The target was the sulfur reduction protein DsrE from Gammaproteobacteria, possibly a single domain of it.

Target sequence: MTISNTKKDILVFAISDHAEAMRVAAGLTIFGHRVSCIFVDRHIEENAETIENAELLELCEIEPLSILDDANMQQIDQVQFRAELDKSNHILTI

Starting nanobody, numbered sequentially along the chain: QVQLQESGGGLVQAGGSLRLSCAVSGSIYEILGYGWYRQAPGKQREFVASIRYDGEINYRDSVKGRFTISRDNAKNTVYLQMNSLKPEDTAVYYCNAWIQRSPDILDWYAYWGQGTQVTVSS

Backbone model:
């Protein structure tokens, strides 16, 4: 994926490394992108780094989403998930 | 190591002015952007102003026309000129910077200063 001045709608899937996925999602907004962050494989990791990066997401106005029932995130169903996919220009898996 | 150091805070009467500075030091490849945030007691930290690497500037609506963000790339320093200060502007002001540490495409991180107190008396 090329990081550029062209504004894009980017979807970040949080899979392998939740803290890194959150860090990257927050940072992409500095380039002017609209960013969604969806947790897809398991509940959010709970550690100091993910707590700190959750604050970064809030400051960047990114609400974390999950396909799982997670108390700390908005759960989305298959219709909402499809809608997020359909509006994205780029998908980044982390 | 990357460090951010704020200065310029203090006590000022309403209607007065202050200029905040934040200098970035350490090993950096590129600074992708600077931001100013503030936090009043008992409230969440909130956005104040930002300047991106490409020069795009954004302000919180309540400070537009009163605050001006600028930078000096040669000194790796961001500034916040705060004019027409109001008691509502009282907060700890934090700078942050998104810093790319290497040429690697995703090697950027957010760094924060420790904050500087701004107090505006009526």
């Amino acid at each position: 994926m090329t990081i550029s001045n062209t504004k894009k709608d980017i979807l970040v899937f949080a899979i392998s490394d939740h803290a890194e996925a959150m860090r990257v999602a927050a940072g992409l907004t500095i380039f002017g992108h609209r960013v969604s962050c969806i947790f897809v494989d398991r509940h959010i990791e709970e550690n100091a780094e993910t707590i700190e990066n959750a604050e970064l997401l809030e400051l960047c106005e990114i609400e974390p989403l999950s396909i799982l029932d997670d108390a700390n995130m908005q759960q989305i169903d298959q219709v909402q998930f499809r809608a997020e996919l359909d509006k994205s220009n780029h998908i980044l898996t982390i | 190591q990357v460090q951010l150091q704020e200065s310029g805070g203090g006590l000022v009467q309403a209607g007065g002015s202050l200029r905040l500075s934040c200098a970035v030091s350490g090993s950096i490849y590129e600074i992708l952007g600077y931001g100013w945030y503030r936090q009043a007691p008992g409230k969440q930290r909130e956005f104040v102003a930002s300047i991106r690497y490409d020069g795009e500037i954004n302000y919180r609506d309540s400070v537009k026309g009163r605050f001006t963000i600028s930078r000096d790339n040669a000194k790796n320093t961001v500034y916040l000129q705060m004019n027409s200060l109001k008691p509502e502007d009282t907060a700890v002001y934090y700078c942050n910077a998104w810093i790319q540490r290497s040429p690697d495409i995703l090697d950027w991180y957010a760094y924060w200063g420790q904050g500087t107190q701004v107090t505006v008396s009526s």

All structures and binding outcomes here were predicted from models of the complex, not measured.

The L32->F, L106->E, W108->I variant was built from the starting design and was predicted to be the weaker binder. In the binder, L32 had rested on target F31, L106 had made a backbone hydrogen bond to target R23, and W108 had covered target I3, G27, L28 and F31. The variant could not be placed reliably. Losing the broad indole ring was a plausible but untested cause.

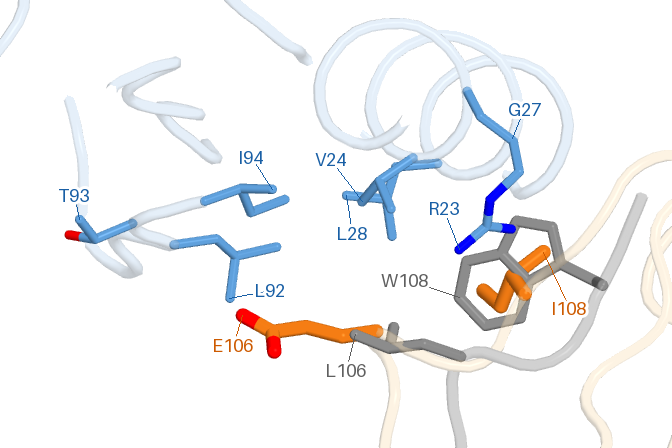
W108->I and L106->E near target R23, V24, G27 and L28, with old side chains gray, new ones orange and target residues blue. Each close-up shows one of several predicted models, with close polar atoms joined by dashes; the text goes by what most predictions agree on, which may be fewer bonds.

L32->Y in CDR1 and Y109->Q in CDR3 were together predicted to weaken binding. They altered the side chains that lay against target F31 and R23, respectively. No dependable complex emerged, so their effects could not be separated.

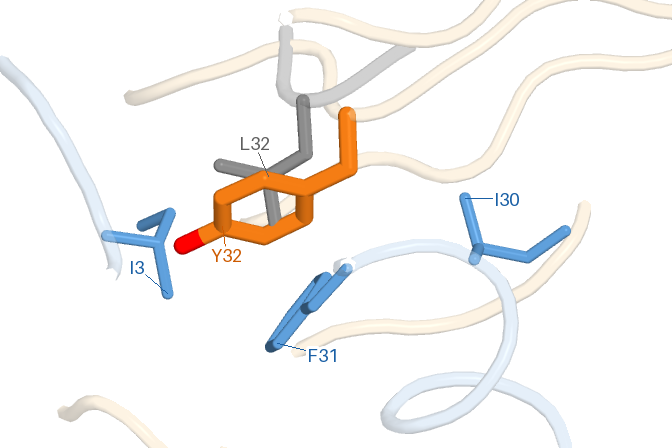
L32->Y near target I3, I30 and F31.

Y53->K, L106->I and W108->Y within the binding region were computed to disfavor binding. Y53 in CDR2 had hydrogen-bonded to target N5 and leaned on target F31. The pose became uncertain, perhaps because two aromatic contacts with F31 were disturbed at once.

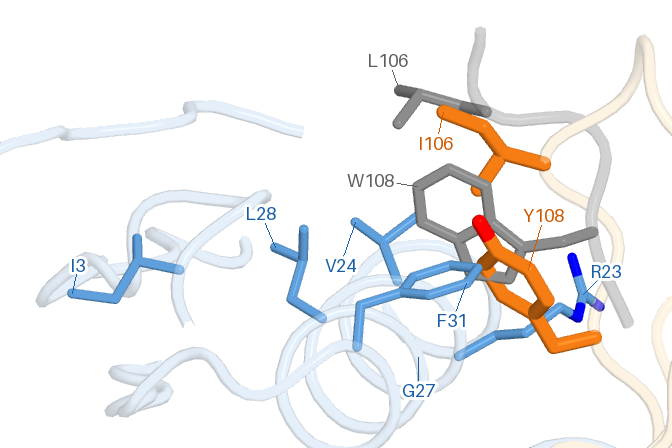
W108->Y and L106->I near target I3, R23, G27, L28 and F31.

The R52->K, Y53->F, D54->I variant came out as the weaker binder in the prediction. R52 had hydrogen-bonded to the backbone of target I30 and F31, while D54 had only grazed target N5. The substitutions removed several polar groups from CDR2, but the model was too unsure to show which mattered.

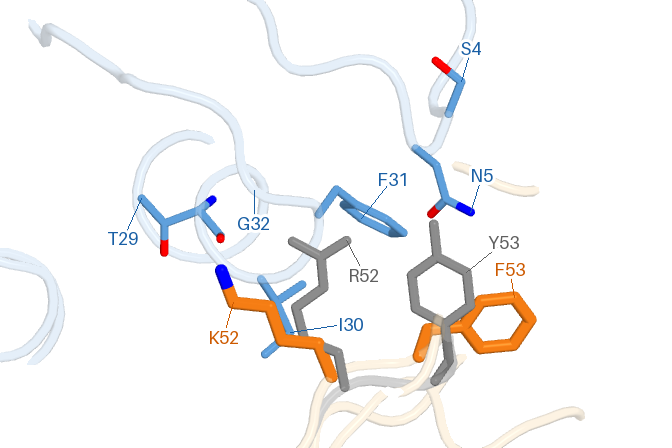
R52->K and Y53->F, laid onto the earlier pose, near target N5, I30, F31 and G32.

N58->K in CDR2, with I105->R and L106->G in CDR3, was predicted to strengthen binding. Position 58 made no lasting contact before or after, and R105 gave up the contact I105 had with target I3. G106 kept the hydrogen bond to target R23, which needs only backbone. Binder R52 stopped resting on target F31, and Y53 lost its bond to target N5. These contacts did not explain the gain. The variant became the running best.

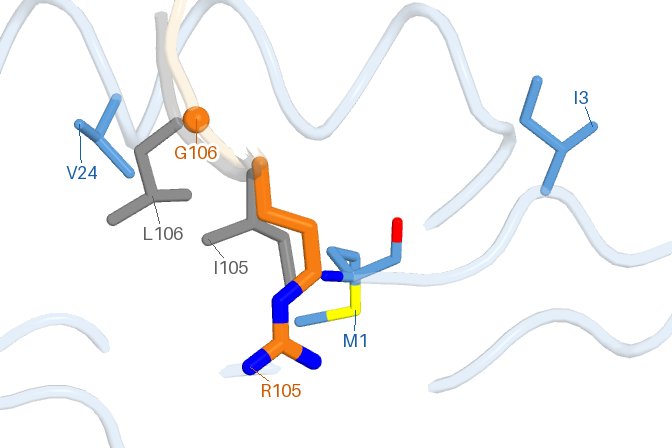
L106->G and I105->R near target M1, I3 and V24.

R52->G, R105->M and Y109->E were computed to disfavor binding strongly. R52 had lain against target I30 and Y109 against target R23, while R105 had no regular partner. With no trustworthy pose, this step alone could not assign the loss.

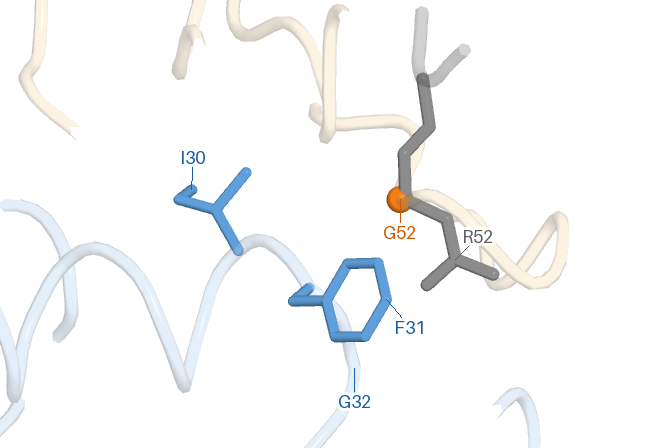
R52->G near target I30, F31 and G32.

The Q100->R variant was built from the running best and was predicted to be the weaker binder. Q100 in CDR3 had no stable contact, whereas the arginine reached target M1. The added contact, at the tip of the target chain, did not account for the decline.

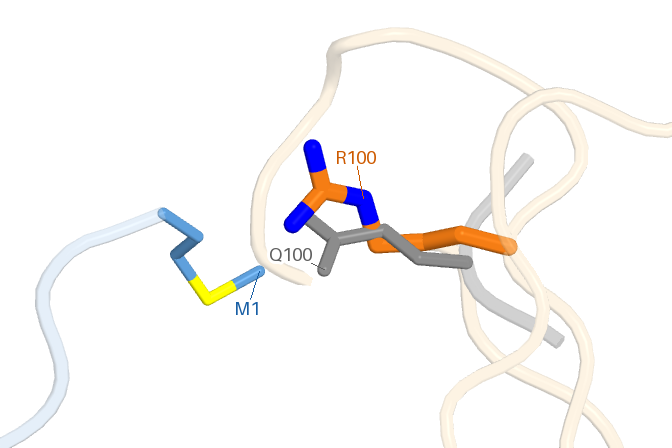
Q100->R near target M1.

Y109->E alone in CDR3 was predicted to weaken binding greatly. The tyrosine had lain against target R23, and the variant found no reliable placement. Glutamate might seem a natural partner for arginine, but it offers far less surface for packing. This substitution could have been enough to explain the loss in the sixth step.

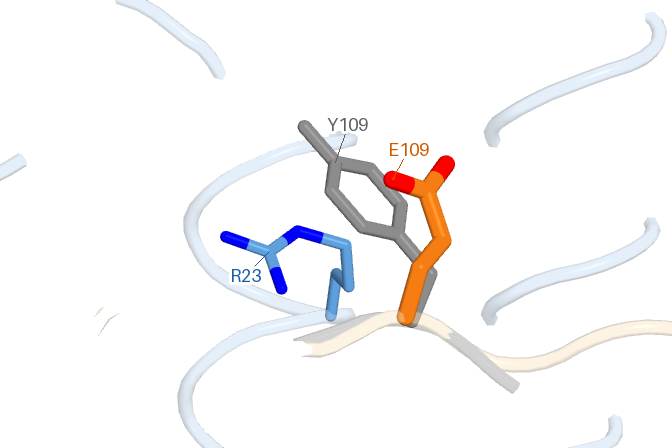
Y109->E near target R23.

L32->Y, W108->F and Y109->R were together computed to disfavor binding. The original side chains had covered target F31, G27, L28 and R23, a stretch of one helix. All three changed at once and the pose was unresolved, so none could be singled out.

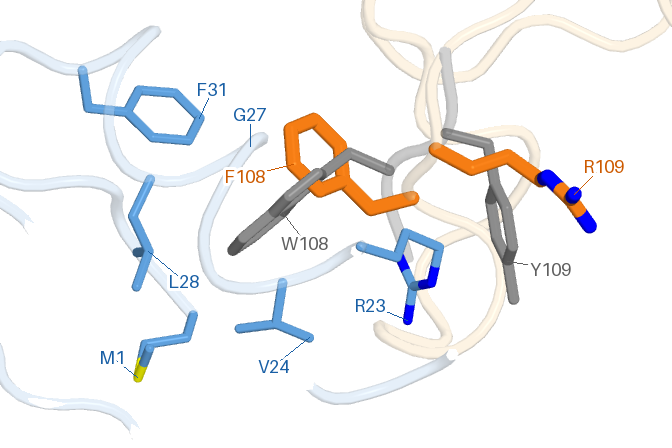
W108->F and Y109->R near target R23, V24, G27, L28 and F31.

The R52->G variant was built from the running best and was predicted to be the stronger binder. Arginine had pressed against target I30, which glycine only brushed. However, binder Y53 gained a backbone-to-backbone hydrogen bond with I30, D54 settled against target N5, and E56 formed a salt bridge with target K7. Removing the long side chain probably let CDR2 move closer. The gain, masked in the sixth step, was carried forward.

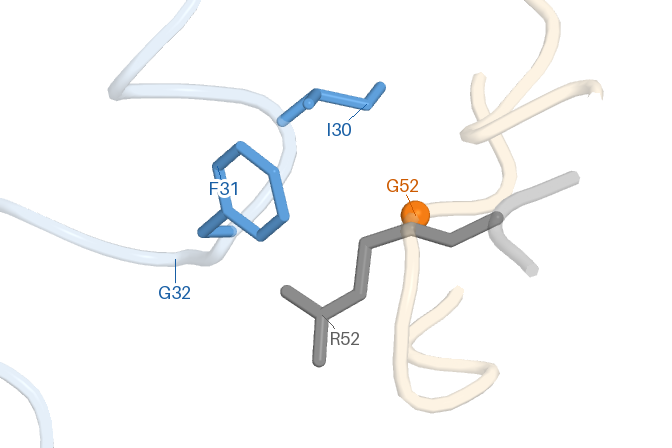
R52->G near target I30, F31 and G32.

D54->F in CDR2 was predicted to weaken binding sharply. Aspartate had both touched and hydrogen-bonded to target N5, and the variant had no credible pose. A bulky ring unable to make that bond was probably a poor match for this polar spot.

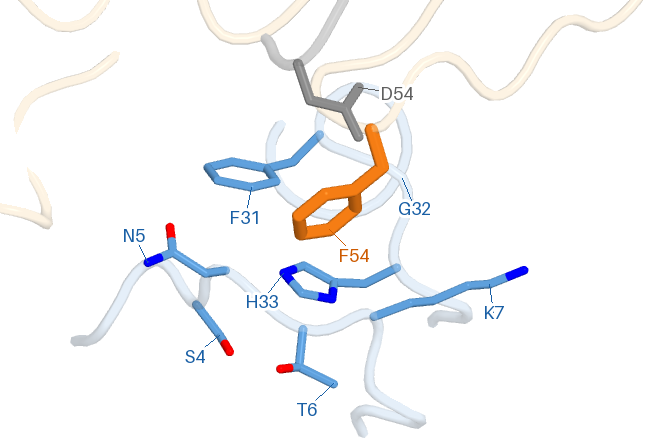
D54->F near target N5, K7, F31 and H33.

Y109->R had a roughly neutral influence on predicted binding. Like tyrosine, arginine lay along target R23. It brought two positive charges together but also formed a salt bridge with target E49, and binder D54 lost its packing with target N5. These effects may have canceled, and the nearby E49 could also explain why glutamate fared badly here. Y109 was kept.

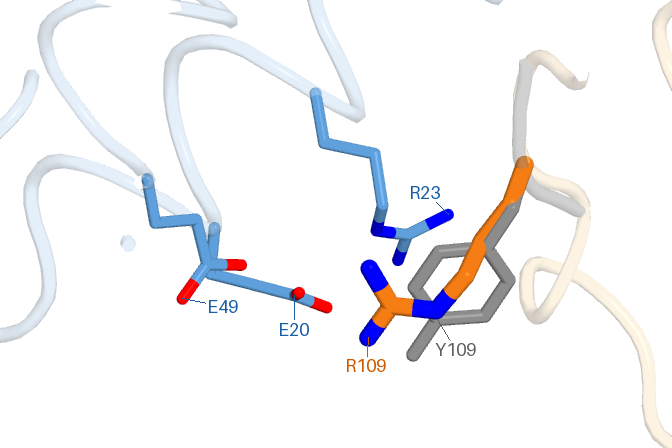
Y109->R near target E20, R23 and E49.

The G52->N, W108->F variant was predicted to be the weaker binder. N52 made fuller contact with target I30 than glycine had. F108 kept the backbone bond to target R23 and the contact with G27, but traded target L28 and F31 for V24. Binder D54 no longer rested on target N5, and the salt bridge from E56 to target K7 disappeared, so part of what had come with G52 was undone.

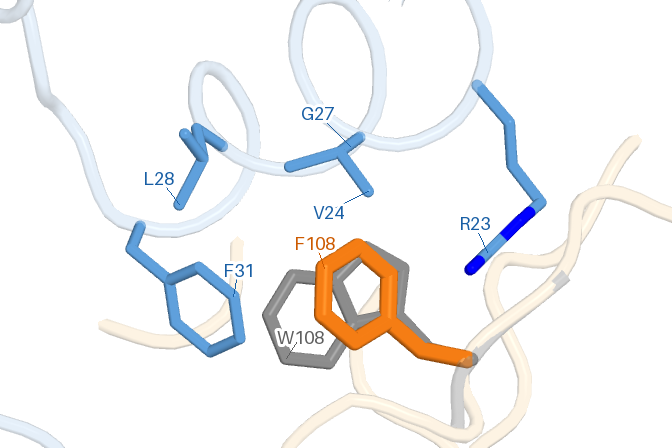
W108->F near target R23, V24, G27, L28 and F31.

L32->Y in CDR1 and G52->V in CDR2 were predicted to weaken binding greatly. Both added bulk where the binder met target I30 and F31, and the complex could not be modeled with confidence. Crowding was possible. Every variant carrying Y32 had done worse, though it was never tried alone.

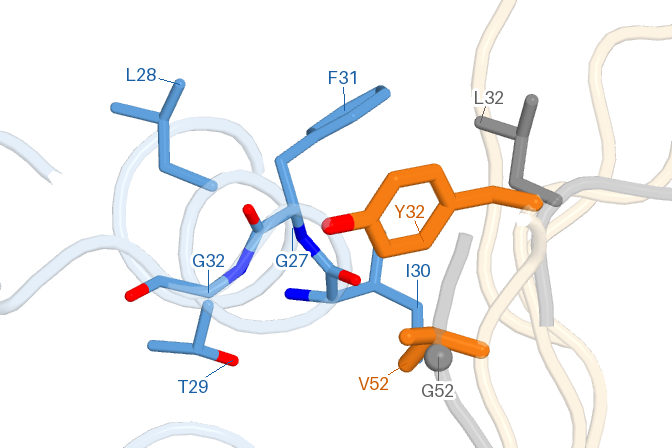
L32->Y and G52->V, laid onto the earlier pose, near target G27, I30, F31 and G32.

Y53->M was computed to disfavor binding strongly. Tyrosine had supplied a backbone bond to target I30 and a ring against target F31, and the variant's placement was unreliable. Methionine has the same backbone, so the loss pointed to the side chain, whose rigid ring may have held CDR2 in position.

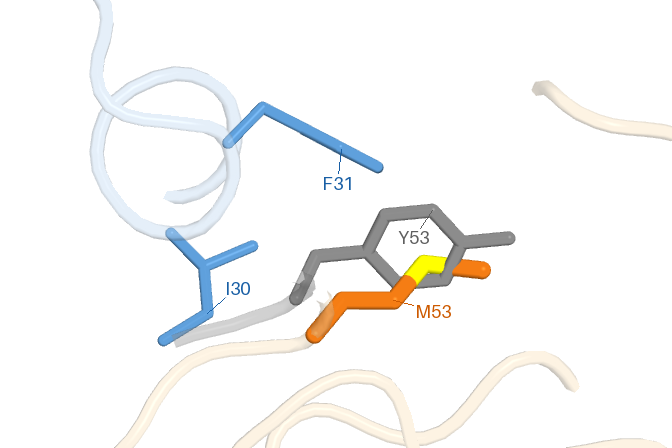
Y53->M, laid onto the earlier pose, near target I30 and F31.

The A110->W variant was built from the running best and was predicted to be a much weaker binder. This CDR3 alanine had sat against target L56. No convincing pose was found with tryptophan, which was probably too large for the space.

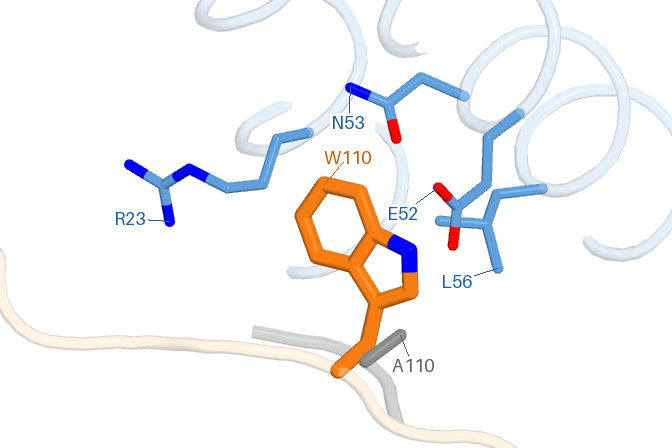
A110->W, laid onto the earlier pose, near target R23, E52, N53 and L56.

G52->N in CDR2 and P103->N in CDR3 left predicted binding about as it was. N52 again rested on target I30, and position 103 had no persistent contact either way. Binder R105 gained contact with target M1, while D54 lost its packing with target N5. Asparagine at 52 was thus tolerated in this pairing, but the running best was unchanged.

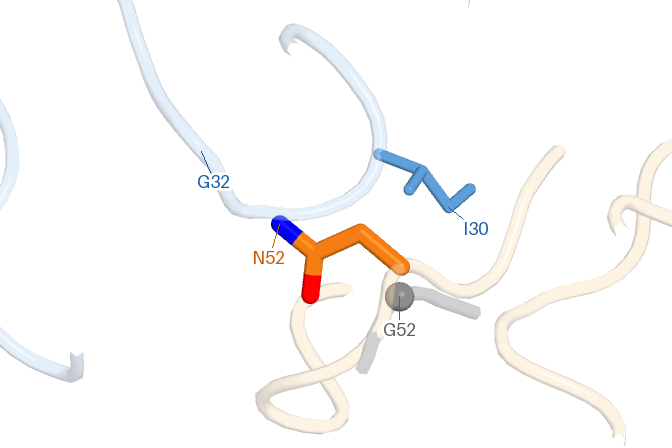
G52->N near target I30 and G32.

P103->N and W108->F were computed to disfavor binding strongly. P103 had stayed clear of the target, while W108 had covered target G27, L28 and F31, and the variant gave no dependable pose. Losing a stiffening proline and a large ring together may have loosened CDR3, though the contacts could not show this.

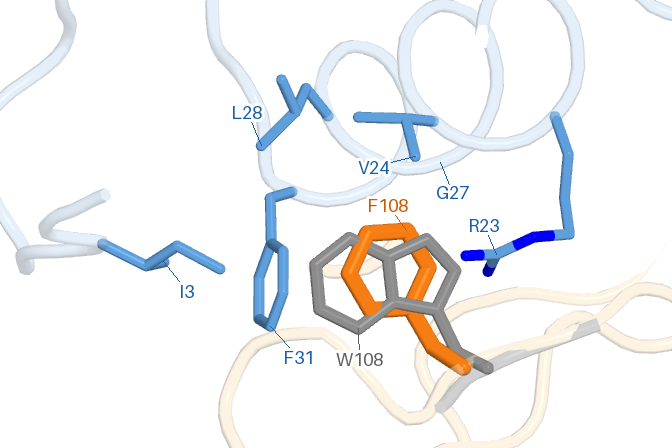
W108->F near target I3, R23, V24, G27, L28 and F31.

The W108->F, A110->P variant was built from the running best and was predicted to be the stronger binder. F108 again kept its backbone bond to target R23 and lay on V24 and G27, leaving L28 and F31. P110 retained the contact with target L56 and added R23, which binder W98 now also touched. Since F108 had appeared in three weaker variants, the proline may have shaped CDR3 to suit the smaller ring, but neither substitution was tested alone. Both were kept.

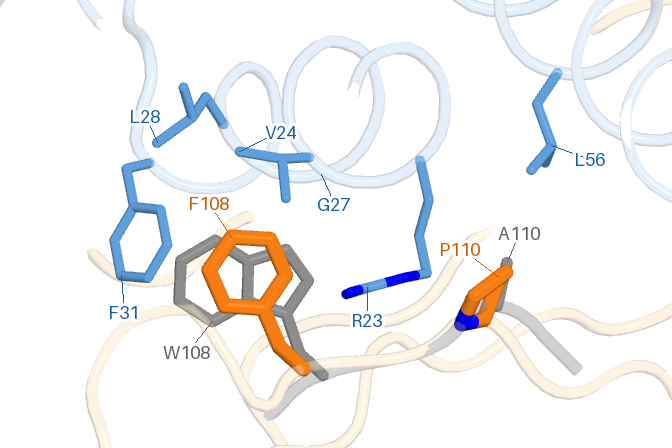
W108->F and A110->P near target R23, V24, G27 and L56.

This last variant was the best overall, carrying R52->G, N58->K, I105->R, L106->G, W108->F and A110->P. It was predicted to bind far better than the starting design, with moderate confidence in the modeled interface.

Final sequence: QVQLQESGGGLVQAGGSLRLSCAVSGSIYEILGYGWYRQAPGKQREFVASIGYDGEIKYRDSVKGRFTISRDNAKNTVYLQMNSLKPEDTAVYYCNAWIQRSPDRGDFYPYWGQGTQVTVSS

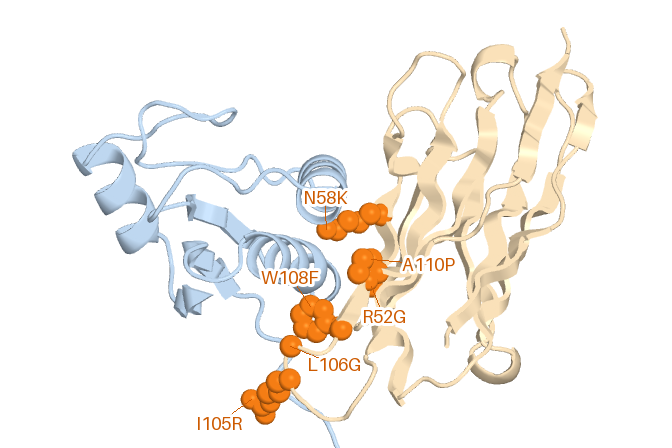
The final complex, with the target pale blue, the binder pale orange and the side chains that differ from the start as orange spheres.

The predictions favored a binder that covered the target's helical surface from R23 to F31 and the helix bearing E55, L56 and L59. Target R23 took backbone hydrogen bonds from binder positions 106 and 108, and packing from W98, Y109 and P110. Rings at binder 98 and 108 lay over target G27, while L32 and Y53 met target F31. In the framework, Y37 and W112 covered the target's leucines and R45 paired with target E55, though none of these three was varied.

The models favored glycine over arginine at binder 52, tyrosine at 53, aspartate at 54, and a compact residue at 110, with proline there accompanying phenylalanine at 108. Position 109 accepted tyrosine or arginine. They argued against glutamate at 109, large aromatics at 54 or 110, methionine at 53 and arginine at 100, and less certainly against enlarging L32.